# Exploring a nanobody against a Ceratocystis AA1-like protein

The target is an AA1-like domain-containing protein from Ceratocystis.

Target sequence: MLPKVFFFVPAILASAVPRQDSCASDRMPTKFVIDNLSGTSNDTGSSFIDLTFTYTPYSSSGVLSPPVTCSYDASTQPVKIPGRSNRWACEDPLVQFLYSSGRLTMVQKTCIQNGSPTIEASGSVNPTLGCTRSFPTHRCFNTQVNGTFVSLAPAPPSS

Starting nanobody, numbered sequentially along its chain: QVQLQESGGGTVQPGGSLKLSCSAAPESVSLIRIVGWFRQAPGQEREFVAGIVKDVPYTYYADSVKGRFTISRDNAMNAVYLQMNSVKAEDTAVYYCAAQGSYRLMYGPSVVDYWGQGTQVTVSS

The two are predicted to dock like this:
Amino acid sequence: MLPKVFFFVPAILASAVPRQDSCASDRMPTKFVIDNLSGTSNDTGSSFIDLTFTYTPYSSSGVLSPPVTCSYDASTQPVKIPGRSNRWACEDPLVQFLYSSGRLTMVQKTCIQNGSPTIEASGSVNPTLGCTRSFPTHRCFNTQVNGTFVSLAPAPPSS
Amino acid sequence: QVQLQESGGGTVQPGGSLKLSCSAAPESVSLIRIVGWFRQAPGQEREFVAGIVKDVPYTYYADSVKGRFTISRDNAMNAVYLQMNSVKAEDTAVYYCAAQGSYRLMYGPSVVDYWGQGTQVTVSS
């Protein structure tokens, strides 16, 4: 009677080599581009009921990711941060933002170690908005604005 | 109250090397998040040279010193160093250690929270 031979090792993800050198200085986020920002506002762009834009991060060595869609509407659940204003996640969960008082703040989580980001980069821009009346609100738009990451902090522990 | 102490300044020939040190008292270390170097030549404003962020592996440099200067840190000694290589006459200045109590990157003097007293570096033939 011949024993059957079975595969005994599950496939390890071939791409499981982490992109660990996002911790390298030349891969740290330094700037970003916001494209096609638009949304519905009761106050001509001081705040938004709904908001959509495309975000592209850069380091000193080039682009860090393909463009990322960031958005919220009335049904979108914010990221809860104790003692702080809500943030909103982009389609990339390492990217978060908030918009308040005409100011867009981007937060890029990076330097993944043991499955968790260890660094948060942040920076803000004040987009120049063109707004048109769309009774009872306004539709506001900006084609492109460039931002700089001005803070690089350790990420909070993930617990 | 943060007090920063520089050392290592002096005279060096063009193309030579010099190492600057900046230290803080142990009780001050918890107030510091970023340490860096600025410099001031006669008749000029203080200009950014290099910075290092505490608790993250990030260093950053002015374009004028990239590839020639290296900033580093020794956590055991609570010290930050500026290794100056391939020095030029235009590197002649008073070098100031600078520190920031937040994680805001220091690219200009107005965002610096704490200054050292400065150390003279003179590049002369």
């Amino acid at each position: 009677m011949l024993p059957k031979v079975f595969f005994f090792v599950p496939a390890i993800l071939a791409s499981a080599v982490p992109r660990q050198d996002s911790c390298a200085s030349d891969r740290m986020p330094t700037k970003f581009v916001i494209d096609n920002l638009s949304g519905t506002s009761n106050d001509t762009g001081s705040s938004f009921i709904d908001l959509t834009f495309t975000y592209t991060p850069y380091s000193s060595s080039g682009v860090l990711s393909p463009p990322v869609t960031c958005s919220y509407d009335a049904s979108t659940q914010p990221v809860k941060i104790p003692g702080r204003s809500n943030r909103w996640a982009c389609e990339d969960p390492l990217v978060q933002f908030l918009y308040s008082s005409g100011r867009l703040t981007m937060v890029q989580k990076t330097c993944i170690q043991n499955g968790s980001p260890t660094i948060e980069a942040s920076g803000s821009v004040n987009p120049t908005l063109g707004c048109t009346r769309s009774f009872p609100t306004h539709r506001c738009f900006n084609t492109q604005v460039n931002g700089t990451f001005v803070s690089l902090a350790p990420a909070p522990p993930s617990s | 109250q943060v007090q920063l102490q520089e050392s290592g300044g002096g005279t060096v020939q063009p193309g030579g090397s010099l190492k600057l040190s900046c230290s803080a008292a142990p009780e001050s270390v918890s107030l510091i998040r970023i340490v860096g170097w600025f410099r001031q030549a006669p008749g000029q404003e203080r200009e950014f040279v290099a910075g290092i962020v505490k608790d993250v592996p990030y260093t950053y440099y002015a374009d004028s010193v990239k590839g020639r200067f290296t900033i580093s840190r020794d956590n055991a000694m609570n010290a930050v160093y500026l290794q100056m290589n391939s020095v030029k006459a235009e590197d002649t200045a008073v070098y100031y250690c600078a520190a920031q109590g937040s994680y805001r990157l220091m690219y200009g003097p107005s965002v610096v929270d704490y200054w050292g007293q400065g150390t003279q570096v003179t590049v002369s033939s």

The structures here are computed rather than measured, so read every effect on binding as a prediction.

## 1. L105F

What happens if the binder's L105, in CDR3, becomes a larger, aromatic phenylalanine?

Result: Predicted binding is about the same, and the starting design is kept. Both residues rest against target V150 and form a backbone-to-backbone hydrogen bond with it. The ring also reaches target S151 and L152, and binder V56 gains contact with target L152 and A153. However, hydrogen bonds from binder P57 to target S25 and from binder Y103 to target L152 disappear, which may cancel the gains.

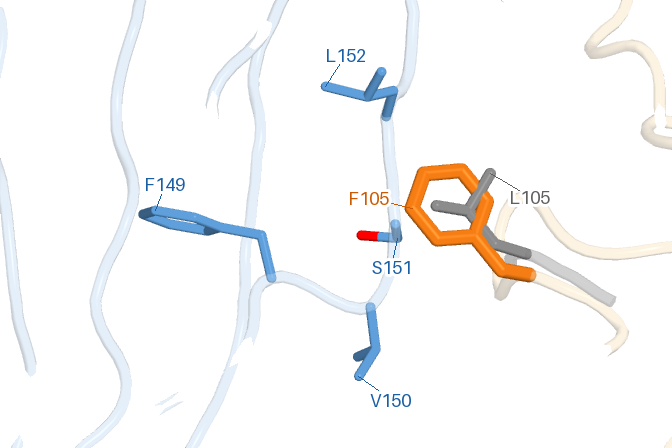
L105F beside target F149, V150, S151 and L152, with the old side chain gray, the new one orange and target residues blue. Only one of the repeated predictions is pictured each time, with dashes for its possible hydrogen bonds; the text counts only contacts that most of the models share.

## 2. P57V, T59Q and Y103R

How does the binder respond to P57V and T59Q in CDR2, together with Y103R in CDR3?

Result: The modelled interaction gets much weaker, so the changes are dropped. Originally, P57 sits against target C23 and hydrogen-bonds through its backbone to target S25, which T59 only grazes. Y103 lies along target L152, A153 and P154. The mutant has no reliable placement on the target, so its contacts are unknown. Charged arginine may suit that nonpolar stretch poorly, and losing proline may loosen CDR2.

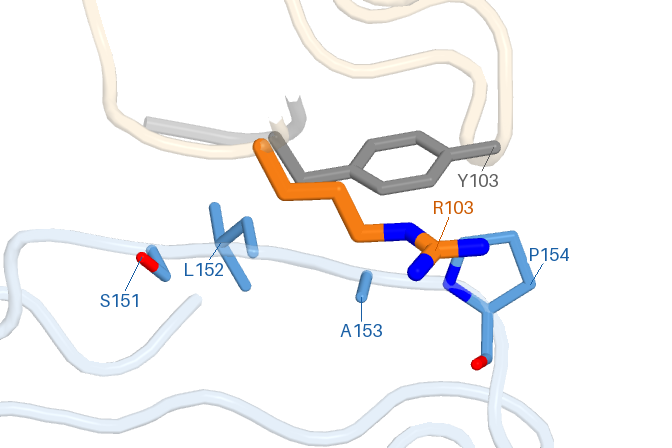
Y103R overlaid on the earlier design's pose, with target S151, L152, A153 and P154.

## 3. Y58L and T59H

What if CDR2 takes leucine in place of Y58 and histidine in place of T59?

Result: Predicted binding is far weaker, and the starting design stays. Y58 spans target S25, M28 and L152, linking a helix, a loop and a strand, while T59 makes only slight contact. No dependable complex emerges for the mutant. Leucine may be too short to bridge those surfaces, though the histidine could also contribute.

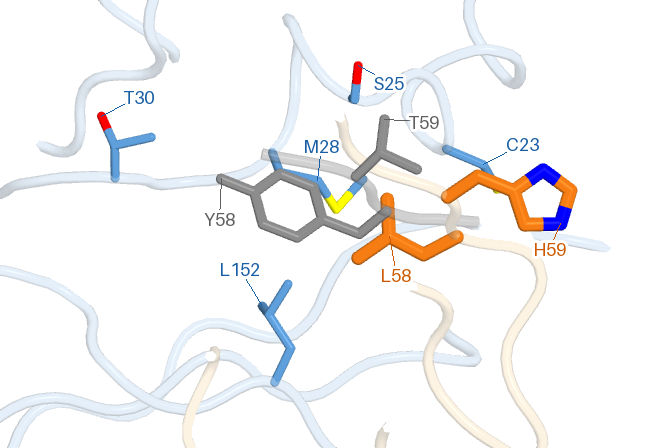
Y58L and T59H near target C23, S25, M28, T30 and L152.

## 4. D55R and R104S

Suppose D55R reverses a charge in CDR2 while R104S removes one in CDR3. What follows?

Result: The modelled interaction becomes much weaker, and neither change is kept. D55 only brushes target P154, as R104 does target V150 and S151, yet the mutant cannot be positioned with confidence. Such light contacts do not explain so large a loss. Altered charge or loop shape might.

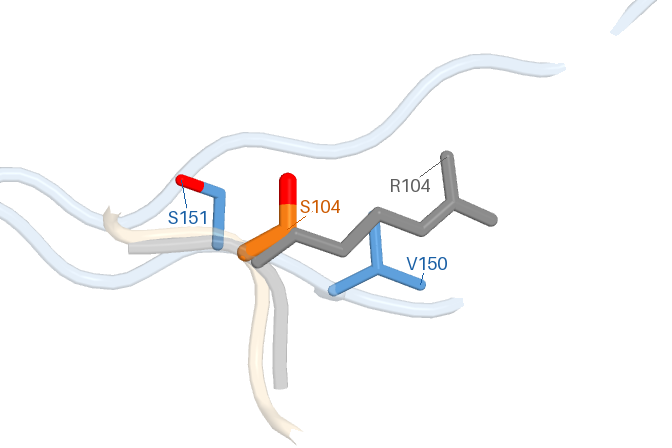
R104S beside target V150 and S151.

## 5. V53G, V56I and Y58F

Within CDR2, what comes of removing a side chain with V53G, enlarging one with V56I and deleting a hydroxyl with Y58F?

Result: Much weaker predicted binding leaves the starting design in place. There, V53 lightly touches target L152, V56 fits against target I119 and P154, and Y58 covers target S25, M28 and L152. How the mutant would sit is uncertain. Glycine could make the loop too flexible, isoleucine could crowd its neighbours, or the hydroxyl could matter.

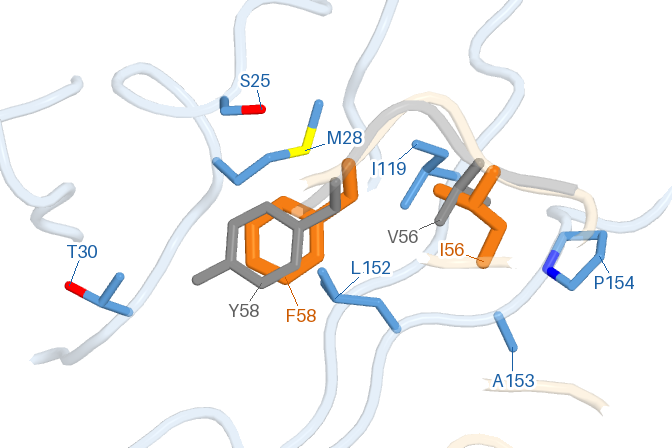
Y58F and V56I among target S25, M28, T30, I119, L152, A153 and P154.

## 6. L31R, R104Y and Y107R

What would you expect from L31R in CDR1, combined with R104Y and Y107R in CDR3?

Result: Predicted binding is stronger, and this mutant becomes the best design so far. Where R104 only skimmed the target, Y104 settles against target V150, plausibly because a flat ring suits a nonpolar side chain. Binder V56 also gains contact with target A153, and binder Y58 with target T30. Binder positions 31 and 107 make no lasting contact before or after, but their share of the gain cannot be separated from that of Y104.

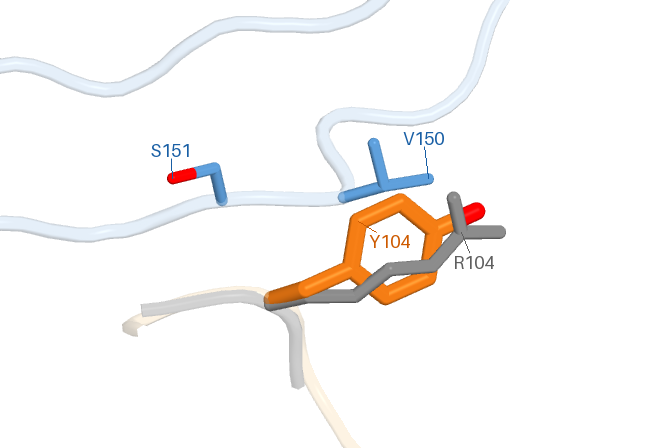
R104Y next to target V150 and S151.

## 7. Y104G

What if the binder's new Y104 is reduced to glycine?

Result: The modelled interaction gets far weaker, so Y104 stays. The ring that met target V150 is gone, and the mutant finds no convincing orientation. Because this change comes alone, it shows that the position matters. Both lost packing and a more flexible backbone are plausible causes.

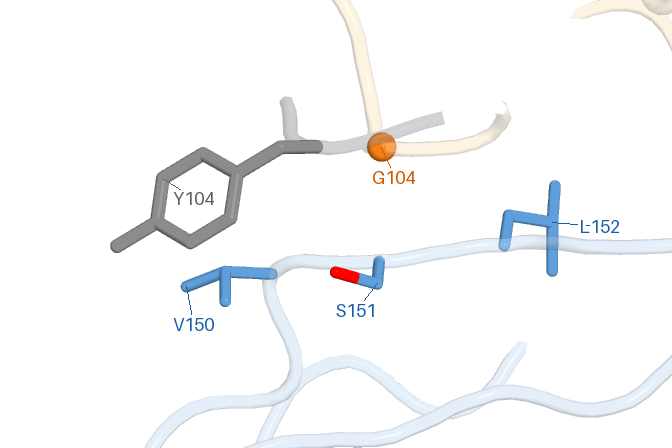
Y104G alongside target V150, S151 and L152.

## 8. P57L, T59Y and L105V

How does the best design so far fare with P57L and T59Y in CDR2, plus L105V in CDR3?

Result: Predicted binding is much weaker, and the mutant is set aside. Beforehand, P57 contacts target C23 and I119, the T59 backbone hydrogen-bonds to target S25, and L105 pairs with target V150. The new contacts cannot be read reliably. Losing proline's rigidity, adding bulk at 59 or shortening the side chain at 105 could each disturb the fit.

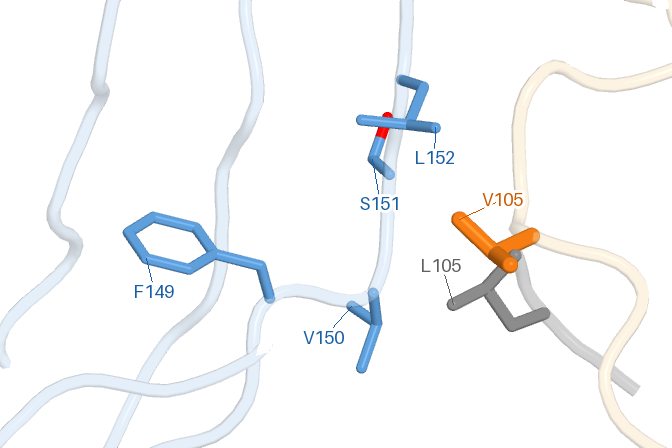
L105V with target F149, V150, S151 and L152.

## 9. S102N and V111L

What is the effect of slightly enlarging two CDR3 side chains, through S102N and V111L?

Result: The modelled interaction gets stronger, and both changes are carried forward. Neither position touches the target consistently, before or after, so contacts do not explain the gain. An indirect effect on the shape of CDR3 is possible, from either change or both.

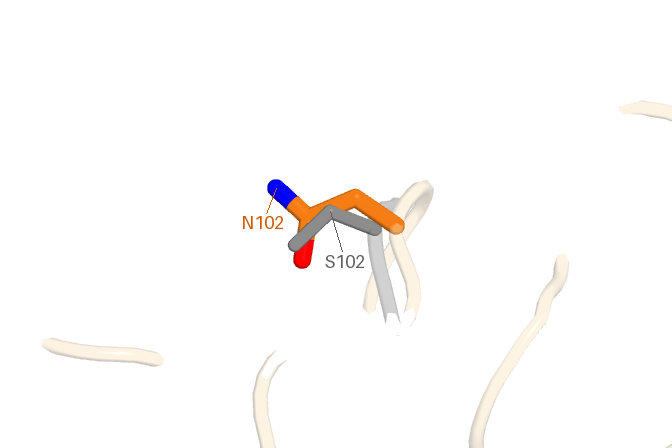
S102N, with no target residue near enough to draw.

## 10. Y58F and Y103F

What happens when the binder's Y58 and Y103 both become phenylalanine, keeping their rings without the hydroxyls?

Result: Predicted binding is far weaker, so both tyrosines remain. Y58 lies against target S25, M28, T30 and L152. Y103 covers target L152, A153 and P154, and its backbone hydrogen-bonds to target S151 and L152. The mutant yields no trustworthy arrangement. At least one hydroxyl seems to matter, although these hydrogen bonds do not show why, since phenylalanine has the same backbone.

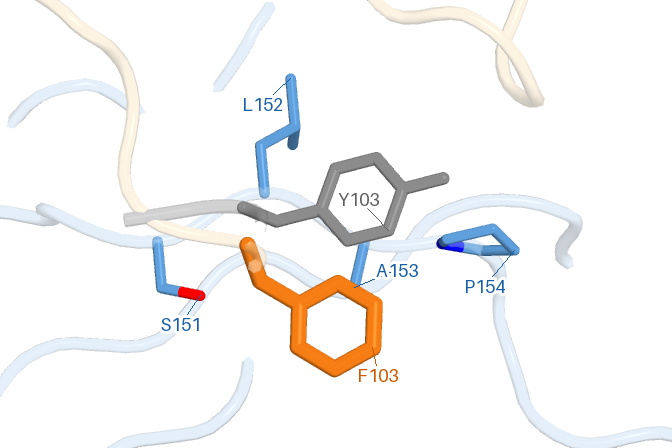
Y103F beside target S151, L152, A153 and P154.

## 11. Y58Q

And if the binder's Y58 alone becomes glutamine, which is polar and has no ring?

Result: The modelled interaction becomes much weaker, and Y58 is retained. The tyrosine's contacts with target S25, M28, T30 and L152 give way to a complex too uncertain to interpret. A flexible amide probably cannot replace the broad face that a ring offers to methionine and leucine.

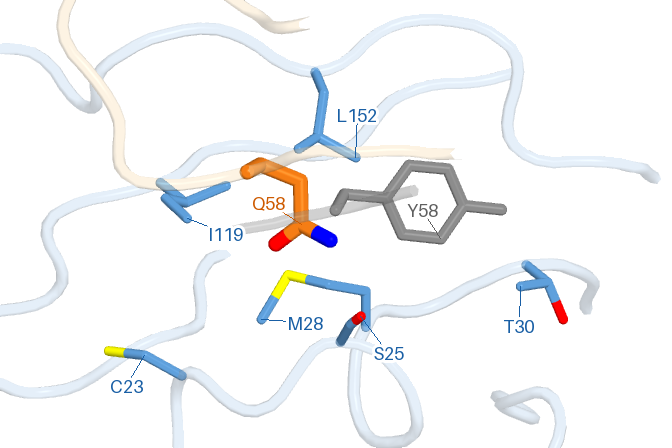
Y58Q among target C23, S25, M28, T30, I119 and L152.

## 12. Q100K

What does adding a positive charge to CDR3 with Q100K do?

Result: Predicted binding is stronger, making this the best design so far. Neither the glutamine nor the lysine keeps in contact with the target, so there is no direct explanation. Longer-range electrostatics or an effect on the loop's shape could be involved.

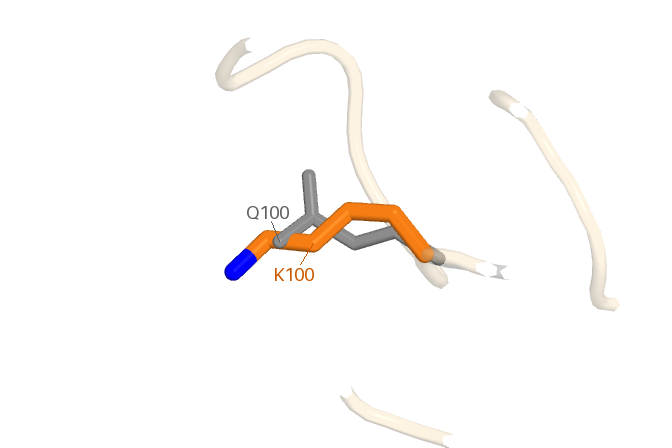
Q100K, with no target residue close enough to be shown.

## 13. L105M

How does a flexible, unbranched methionine compare with the binder's L105?

Result: The modelled interaction gets weaker, and leucine stays. Methionine preserves the backbone hydrogen bond and packing with target V150 and also reaches target L152. As with phenylalanine earlier, touching more of the target brings no predicted benefit. The contacts do not account for the loss, though methionine may be more costly to hold in one conformation.

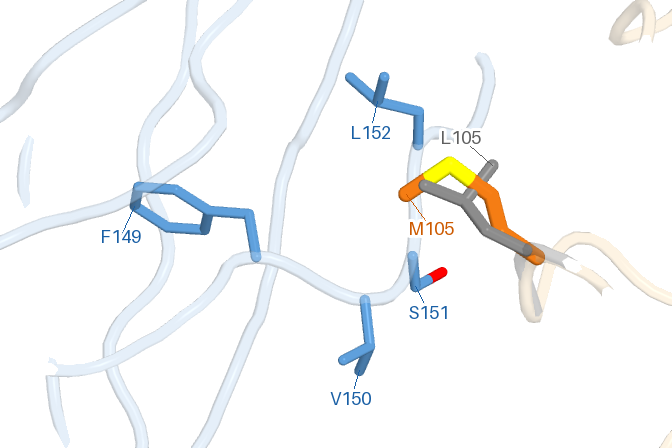
L105M near target F149, V150, S151 and L152.

## 14. D55V, T59Y and Y103T

Where do D55V and T59Y in CDR2 lead when joined by Y103T in CDR3?

Result: Predicted binding is much weaker, and none of the changes is adopted. V55 presses against target I119 and P154, whereas D55 only grazed the latter. Y59 keeps the backbone hydrogen bond to target S25 and adds packing there, while binder Y104 gains target S151.

T103 keeps the backbone pairing with target L152 and hydrogen-bonds to target S151, but no longer reaches target P154. Binder V56 also loses target L152, A153 and P154. These nonpolar losses may outweigh the additions.

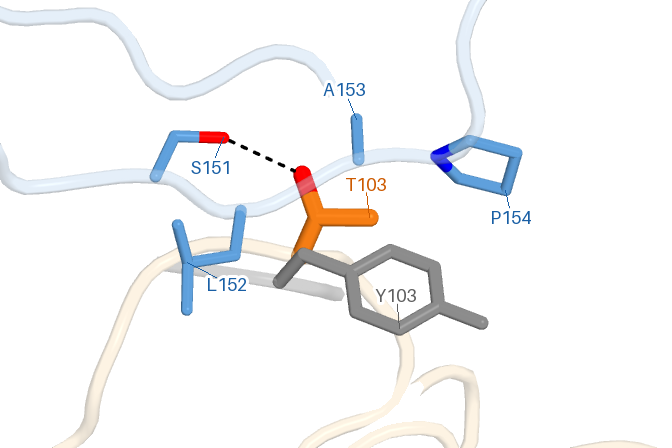
Y103T with target S151, L152, A153 and P154.

## 15. Y103T

What does Y103T do to the binder on its own?

Result: The modelled interaction gets far weaker, so tyrosine is kept. T103 hydrogen-bonds to target S151 and still touches target A153, but loses packing with target L152 and P154 and the backbone pairing with L152. Although binder D55 gains target P154, other CDR2 contacts go: V56 with target L152, Y58 with target T30, and the P57 backbone bond with target S25. This change alone is enough for a large loss, suggesting that the ring helps seat both loops.

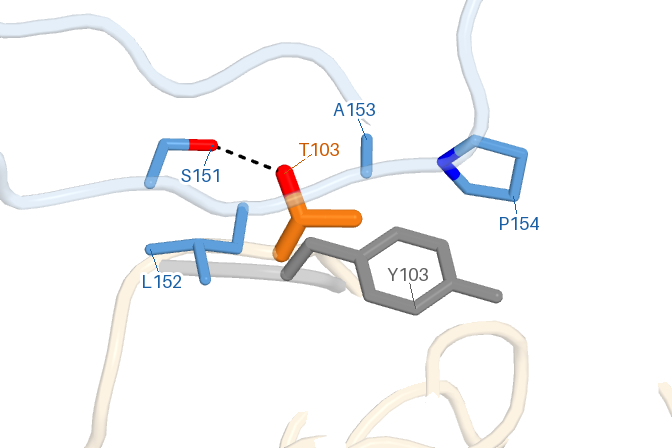
Y103T alongside target S151, L152, A153 and P154.

## What does this target want from a binder?

The best design overall is mutant 12, carrying L31R, Q100K, S102N, R104Y, Y107R and V111L. Its predicted binding is much stronger than that of the starting design, with moderate confidence in the modelled interface.

Final sequence: QVQLQESGGGTVQPGGSLKLSCSAAPESVSRIRIVGWFRQAPGQEREFVAGIVKDVPYTYYADSVKGRFTISRDNAMNAVYLQMNSVKAEDTAVYYCAAKGNYYLMRGPSLVDYWGQGTQVTVSS

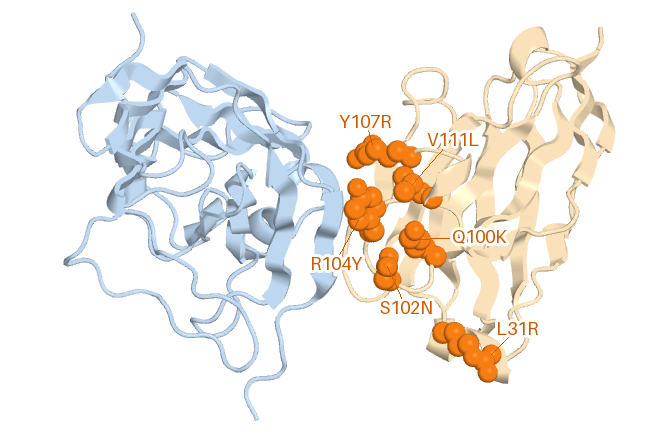
The final complex, with the target pale blue, the binder pale orange and side chains that differ from the start as orange spheres.

The predictions favor a CDR3 that pairs its backbone with the target strand running from V150 to P154 and covers the strand's nonpolar side chains. Tyrosine suits binder position 103, over target L152, A153 and P154. Against target V150, they favor tyrosine at 104 and leucine at 105, where phenylalanine does about as well in the starting design.

In CDR2, they favor keeping compact, nonpolar V56 and P57 by target I119, backbone hydrogen bonds from P57 and T59 to target S25, and Y58 across target S25, M28, T30 and L152. Of these binder positions, only 58 is tested alone. Away from the contacts, they favor binder K100 and the N102 and L111 pair, for reasons that remain unclear.

The predictions argue against trading the binder's interface tyrosines for smaller residues, as in Y58Q, Y103T and Y104G, against removing the hydroxyls at 58 and 103 together, and against methionine at 105. Added contacts alone are no assurance of stronger predicted binding.